Reshaping a minibinder against a Ppx/GppA phosphatase domain protein

The target is a Ppx/GppA phosphatase C-terminal domain-containing protein from Actinomycetota, possibly just one domain of it.

Target sequence: MSPPSPHHRHSYYVIRNSDLLSGFTDREIELIALIARYHRKGLPRATHPEFAALPKADQRLVRACAGLLRICIGLDRTHDARVAAIEVQADDGLLTVTAVPRDGVDIGLELFSAAERTDLLTEALDLTVQVAGAT

Starting minibinder: MSKKEEEIAKKWGRSLLLALFAILIEDKDIDRVLRLYELAIKIIEKTEFGKEFKKYSPKEVKEALEKLLEKIEKQ

The binder has 75 residues in four helices. Helix 1 lies along a largely hydrophobic surface that includes target Phe24, Ile32, Ile35 and Leu61. Helix 2 covers target Leu68, Cys72 and Ile86, with salt bridges to target Asp76. Helix 3 reaches target Arg60 and Leu125, and helix 4 meets target Leu20.

All structures and binding outcomes here come from computation, not experiment. Every substitution is in the binder, and each mutant is compared with the baseline, the best design up to that point.

1. What does Leu68Phe do in helix 4, where the leucine only grazes target Leu20? It gives a predicted gain and becomes the baseline. The phenylalanine finds no consistent partner in this model, though binder Trp12 now reaches target Arg60 and binder Lys42 hydrogen-bonds to the backbone of target Ile86. The benefit may be indirect.

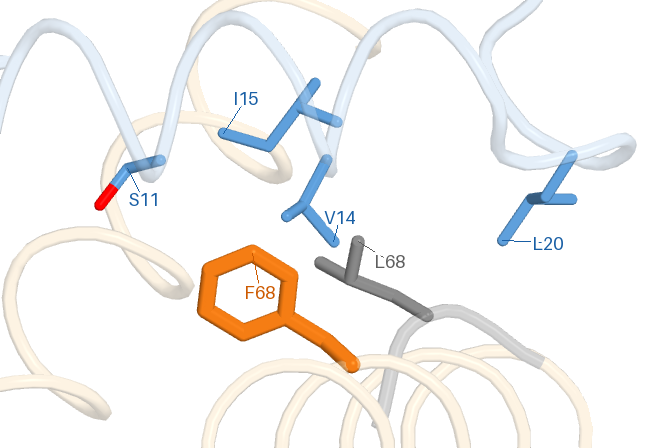
Leu68Phe near target Val14, Ile15 and Leu20, with the old side chain gray, the new one orange and target residues blue. Throughout, dashed lines are the polar contacts of just the one model drawn; the text goes by what most predictions agree on, which may be fewer bonds.

2. How does Trp12Tyr + Leu18Gly + Ala22Met + Phe49Leu fare? On the target, the tryptophan touches Arg60, Leu61 and Ala64; the leucine Leu21, Phe24 and Ile32; the alanine, faintly, Ala36; and the phenylalanine Arg60 and Leu125. The modelled interaction gets stronger, and all four are kept. Three positions shed contacts, while Met22 extends to target Ile15, Ile32 and Ala36. It may fill spare hydrophobic space, but its contribution is not isolated.

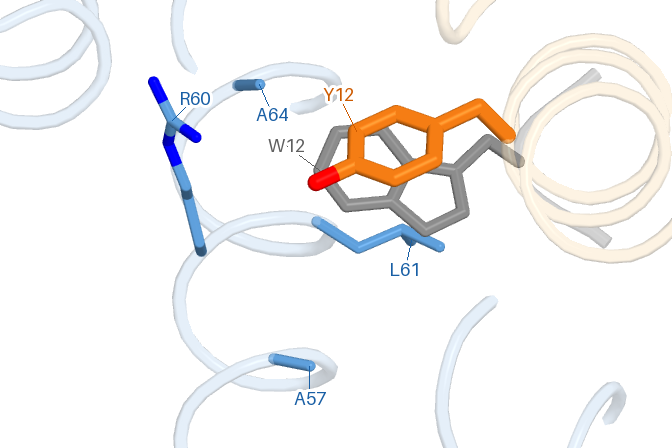
Trp12Tyr with target Arg60, Leu61 and Ala64.

3. What about Glu26Asp + Arg35Gln + Leu39Trp + Lys71Ala? The original residues engage, respectively, target Arg40, Asp76, Cys72 and Ile86, and the backbone of Asp19 and Leu20. Predicted affinity holds level, so the baseline stays. Asp26 preserves its salt bridge and Trp39 adds target Leu75 and Val83, perhaps offsetting the polar bonds lost at binder positions 35 and 71.

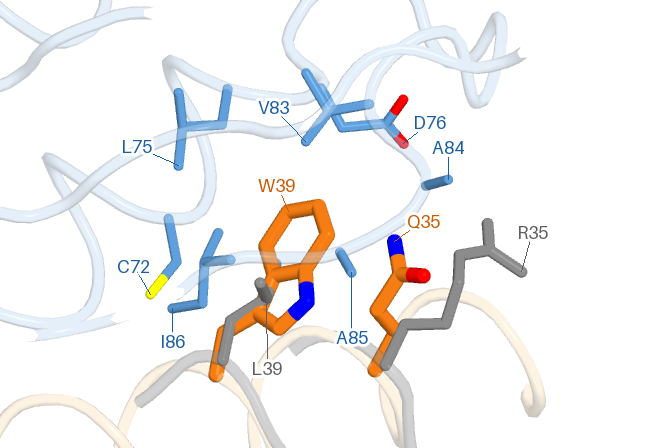
Leu39Trp + Arg35Gln with target Cys72, Leu75, Asp76, Val83 and Ile86.

4. Does Leu39Gln matter, given that the leucine rests against target Cys72 and Ile86? No real change is predicted, and it is set aside. Glutamine retains only target Ile86, suggesting that this helix 2 position need not be hydrophobic.

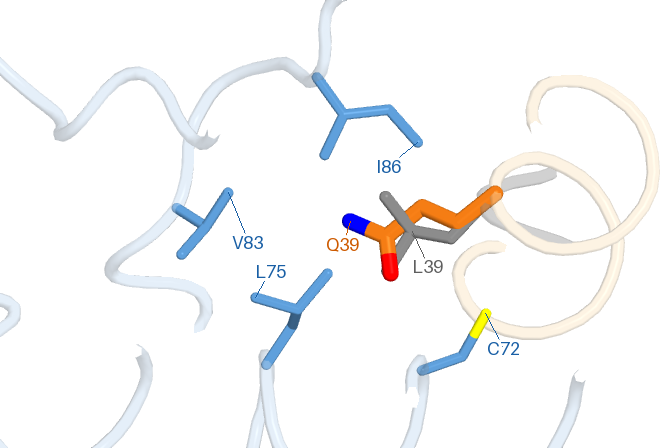
Leu39Gln with target Cys72 and Ile86.

5. What happens with Lys11Trp + Ile23Trp + Lys46Phe + Lys71Tyr? Binder Lys11 pairs with target Asp58, Ile23 touches target His39 and Leu69, Lys46 lies on target Val88, and Lys71 bonds to the target's Asp19 loop. The set is expected to reduce affinity and is dropped. Trp11 spreads widely, reaching target Arg27, Glu28 and Leu31, but the salt bridge and loop hydrogen bonds vanish. Aromatic bulk may be a poor substitute for them.

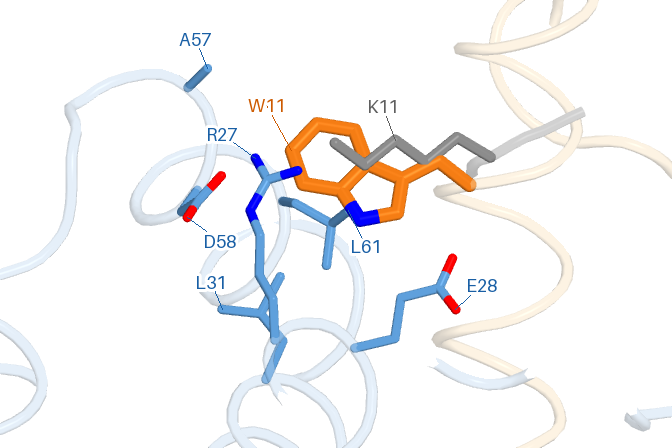
Lys11Trp with target Arg27, Glu28, Leu31, Asp58 and Leu61.

6. What does Lys71Met do alone, replacing a lysine that hydrogen-bonds to the backbone of target Asp19 and Leu20? The prediction hardly moves, and the baseline stands. Methionine lies against target Val14 instead, so those bonds appear replaceable.

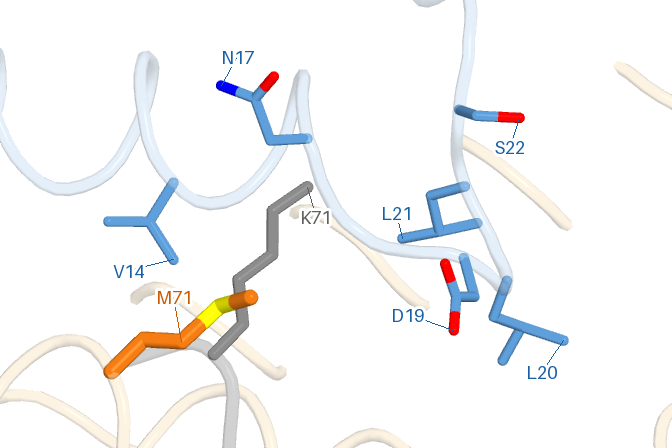
Lys71Met with target Val14, Asp19 and Leu20.

7. Where does Phe21Met + Asp31Glu + Leu39Gln + Glu52Lys lead? Binder Phe21 touches target Leu21 and Phe24, Leu39 touches target Cys72 and Ile86, and neither acid has a regular partner. The result is a predicted gain and a new baseline. Met21 makes lighter contact, Gln39 keeps target Ile86, and Glu31 and Lys52 remain unengaged. Elsewhere, binder Leu16 and Leu20 meet target Cys65 and Leu69. Since Leu39Gln alone was neutral, the other substitutions probably contribute, though the contacts do not show how.

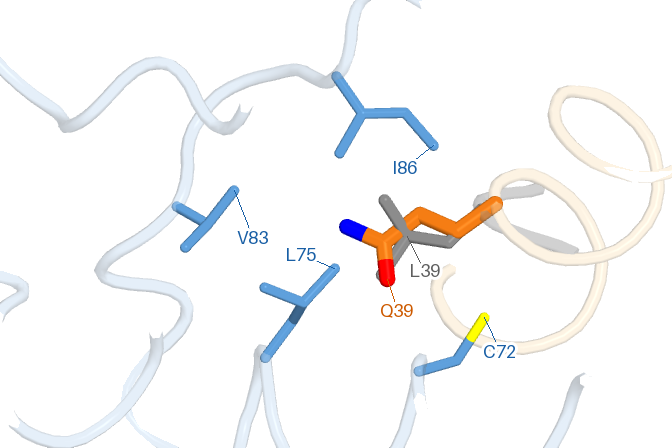
Leu39Gln with target Cys72, Val83 and Ile86.

8. Is Asp27Ser felt at the end of helix 1, where the aspartate brushes target His79? Computed binding is much the same, and the substitution is not kept. Serine loses even that touch, which probably contributes little.

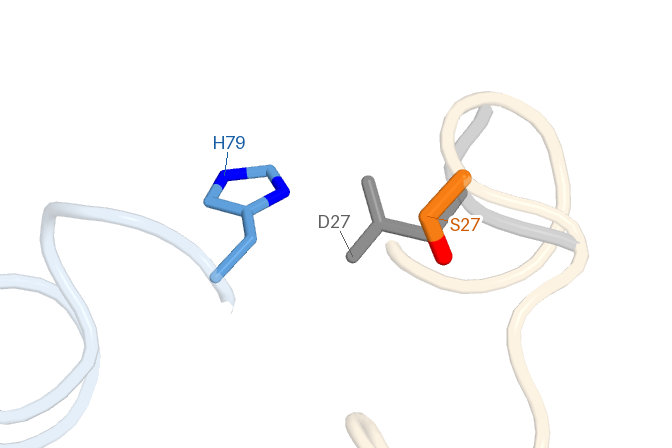
Asp27Ser with target His79.

9. What comes of Lys11Gly + Gly18Leu + Thr47Ser + Phe68Val? The lysine pairs with target Asp58, the glycine skims target Phe24 and Ile32, and the threonine touches target Leu95 and Leu125. The phenylalanine by now rests on target Leu20 and Leu21. This mutant is a predicted loss and is discarded. The binder sits differently, and although Leu18 restores hydrophobic contact, the salt bridge goes, Ser47 loses target Leu95, and Val68 moves to target Val14. Any of these could contribute.

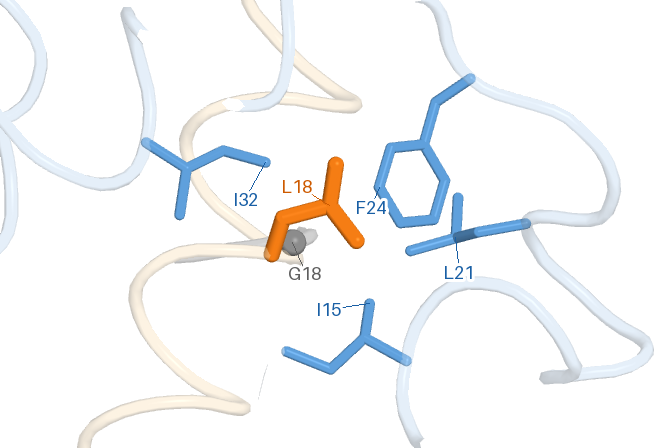
Gly18Leu with target Ile15, Leu21, Phe24 and Ile32.

10. How does the target take Arg35Lys, at a residue that pairs with its Asp76 and leans on its Ala81? Expected affinity is about equal, leaving the baseline in place. Lysine gives up the salt bridge and hydrogen-bonds to the backbone of target Val83, apparently a fair exchange.

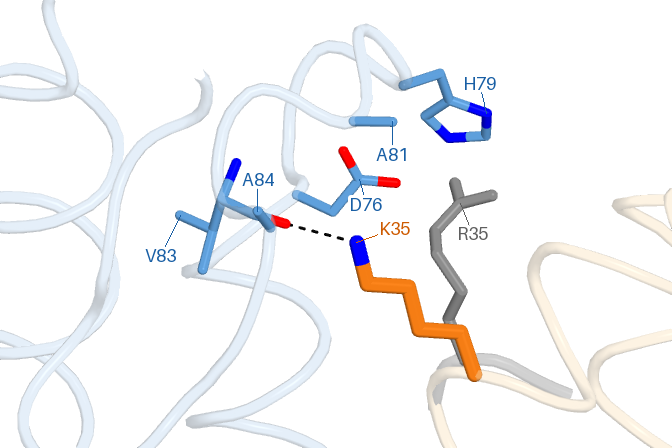
Arg35Lys with target Asp76, Ala81 and Val83.

11. What is the effect of Ala19Phe + Arg32Asn + Ile43Trp + Ile44Met? The alanine touches target Ile35, the arginine bonds to target Asp76 and His79, and the isoleucines together cover target Leu68, Ile86, Val97 and Leu125. The modelled interaction gets far weaker, and none is retained. Phe19 adds contacts, but Asn32 and Met44 disengage, and Trp43 holds only target Leu68. Oversized side chains may disrupt a close fit, compounding the lost salt bridge.

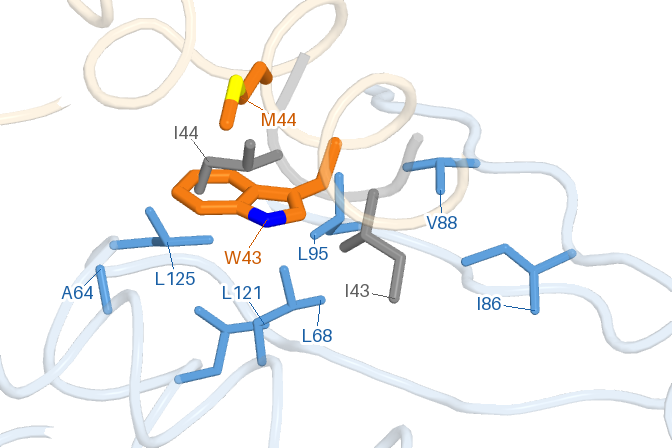
Ile43Trp + Ile44Met with target Leu68, Ile86 and Leu125.

12. And Tyr12Thr + Arg35Tyr + Phe68Leu + Lys71Ser? The outgoing residues meet, in order, target Leu61, Asp76, Leu20 and Leu21, and the loop from Asp19 to Ser22. The combination is expected to hurt and is dropped. Thr12 still touches target Leu61 and Tyr35 bonds to the backbone of target Val83, but the binder repositions and both helix 4 sites lose their grip. Reversing the earlier Leu68Phe is one plausible cause.

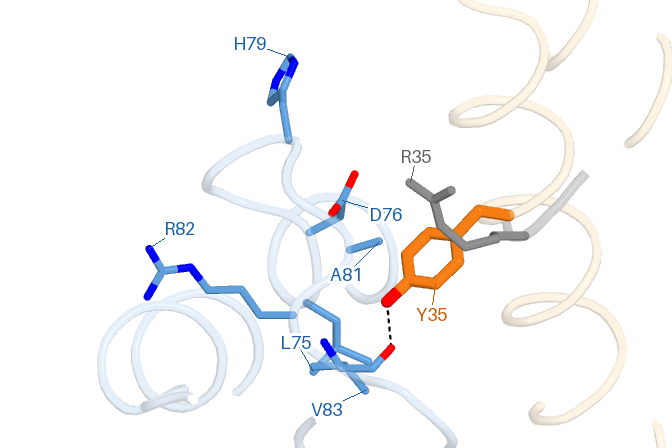
Arg35Tyr with target Asp76, Ala81 and Val83.

13. What does Leu16Met change in helix 1, where leucine touches target Cys65? The predicted outcome is a draw, so leucine stays. Methionine also reaches target Leu68 and Leu69, while binder Leu20 loses the latter. Contact seems to be redistributed more than added.

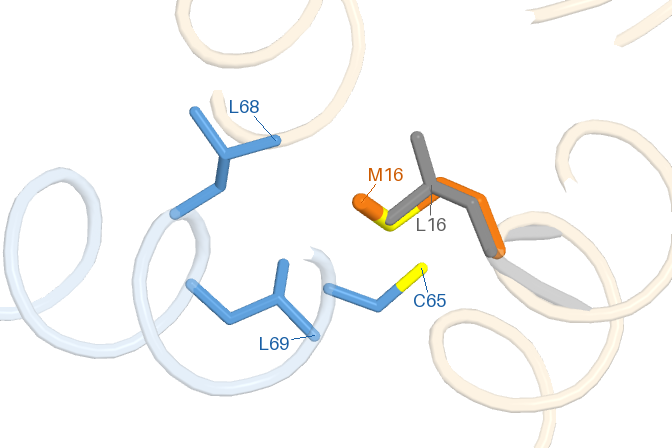
Leu16Met with target Cys65, Leu68 and Leu69.

14. How does Lys11Gln + Arg14Glu + Arg32Glu + Leu49Phe turn out? The basic residues pair with target Asp58, Glu28 and Asp76, respectively, and the leucine touches target Arg60 and Leu125. Affinity is expected to fall, and the baseline stays. Phe49 adds target Ala64, but those salt bridges disappear and the new glutamates face target Glu28 and Asp76. Repulsion between like charges is a likely factor.

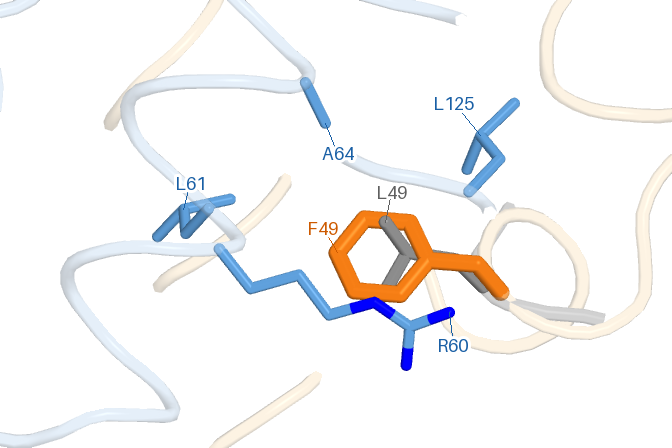
Leu49Phe with target Arg60, Ala64 and Leu125.

15. What if the leucine against target Cys65 undergoes Leu16Val? The modelled interaction weakens, so valine is not adopted. It still touches target Cys65, leaving no obvious explanation in the contacts. Being shorter and beta-branched, it may fill the space and support the helix less well than leucine or methionine.

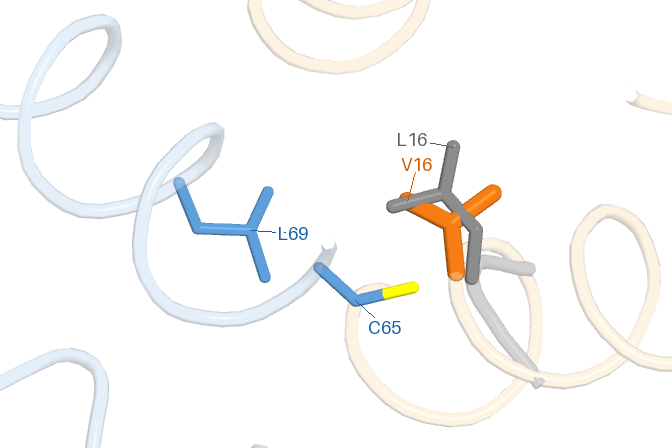
Leu16Val with target Cys65 and Leu69.

16. What follows from Arg14Lys + Glu26Gly + Arg32Phe + Leu36Gly? The charged residues pair with target Glu28, Arg40 and Asp76, respectively, and the leucine sits against target Cys72 and Ile73. The predicted loss is large, and the mutant is discarded. It cannot be reliably placed on the target, so its contacts are unknown. Removing charged and hydrophobic anchors while adding helix-loosening glycines could account for this.

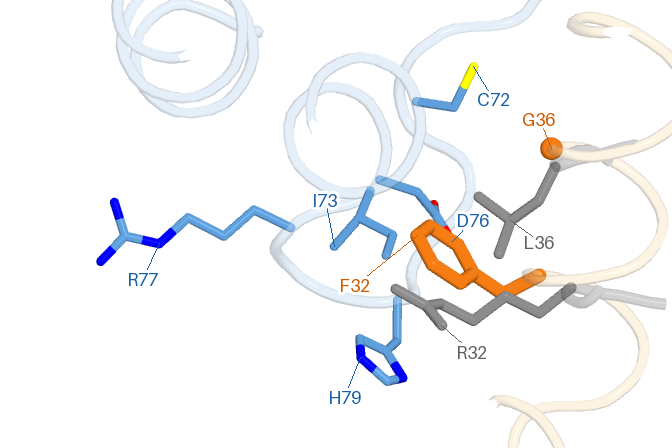
Arg32Phe + Leu36Gly laid onto the baseline's pose, with target Cys72, Ile73, Asp76 and His79.

17. What does Tyr12Leu do where the ring lies against target Leu61? It is expected to reduce affinity, so tyrosine remains. Leucine keeps that contact, and the start of helix 1 gains some, but binder Leu16 and Leu20 lose target Cys65 and Leu69. The ring may help seat the helix.

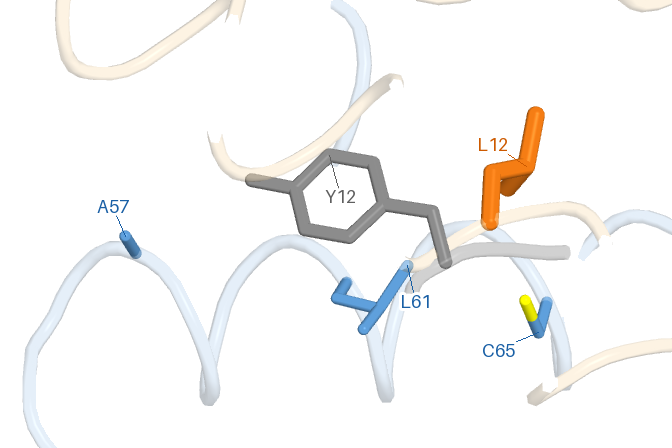
Tyr12Leu with target Ala57, Leu61 and Cys65.

18. What results from Arg14Gln + Ile23Leu + Gln39Asn + Lys42Glu? The arginine bonds to target Gly23 and Glu28, the isoleucine touches target His39 and Leu69, and the other two meet target Ile86, the lysine through a backbone hydrogen bond. Predicted binding is essentially unchanged, and the baseline stands. Gln14 still lies against target Phe24 and Glu28, Leu23 switches to target Ile73, and Asn39 and Glu42 stay on target Ile86. The salt bridge at position 14 seems dispensable in this combination.

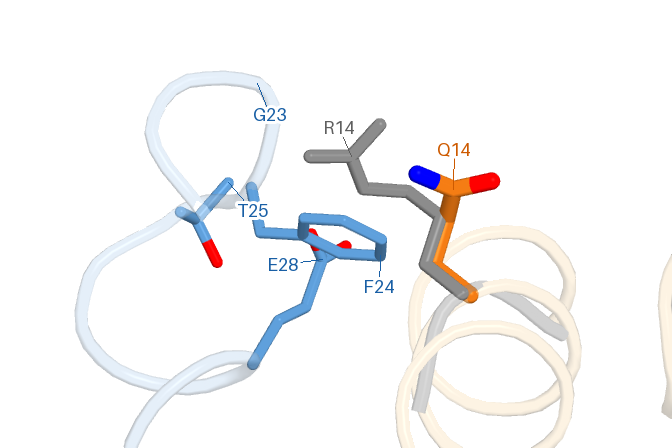
Arg14Gln with target Gly23, Phe24 and Glu28.

The best design overall is mutant 7, which also carries the substitutions of mutants 1 and 2. Its interface is confidently modelled, and it is predicted to bind far better than the start.

Final sequence: MSKKEEEIAKKYGRSLLGALMMILIEDKDIERVLRLYEQAIKIIEKTELGKKFKKYSPKEVKEALEKFLEKIEKQ

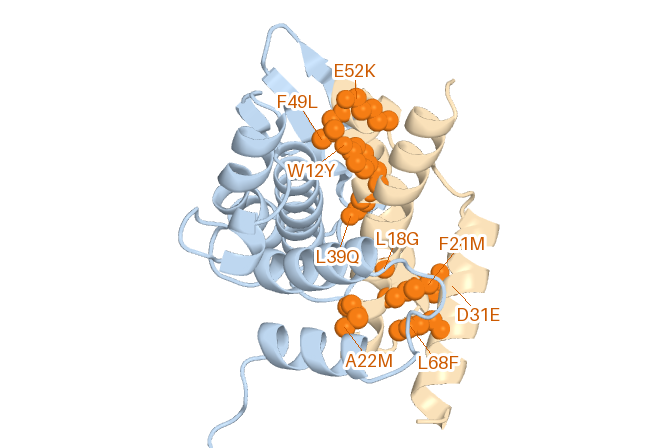
The final complex, with the target pale blue, the binder pale orange and side chains that differ from the start as orange spheres.

For this target, the predictions favor a close hydrophobic fit bordered by complementary charges. Single substitutions give the firmest advice: tyrosine over leucine at binder position 12, against target Leu61; leucine or methionine over valine at 16, against target Cys65; and phenylalanine over leucine at 68, near target Leu20.

Evidence from combined substitutions is less certain. It favors binder Met22 near target Ile15 and Ala36, a small residue at 19, and aliphatic residues at 23, 36, 43 and 44, the last three covering target Leu68, Cys72, Ile73 and Ile86. It also supports keeping binder Lys11 opposite target Asp58, an acid at 26 opposite target Arg40, and Arg32 opposite target Asp76. Binder positions 27, 35, 39 and 71 look more forgiving.

The predictions argue against placing acids beside target Glu28 or Asp76, crowding the central interface with aromatics, and stripping several anchors at once. A side chain that touches more of the target does not by itself promise stronger predicted binding.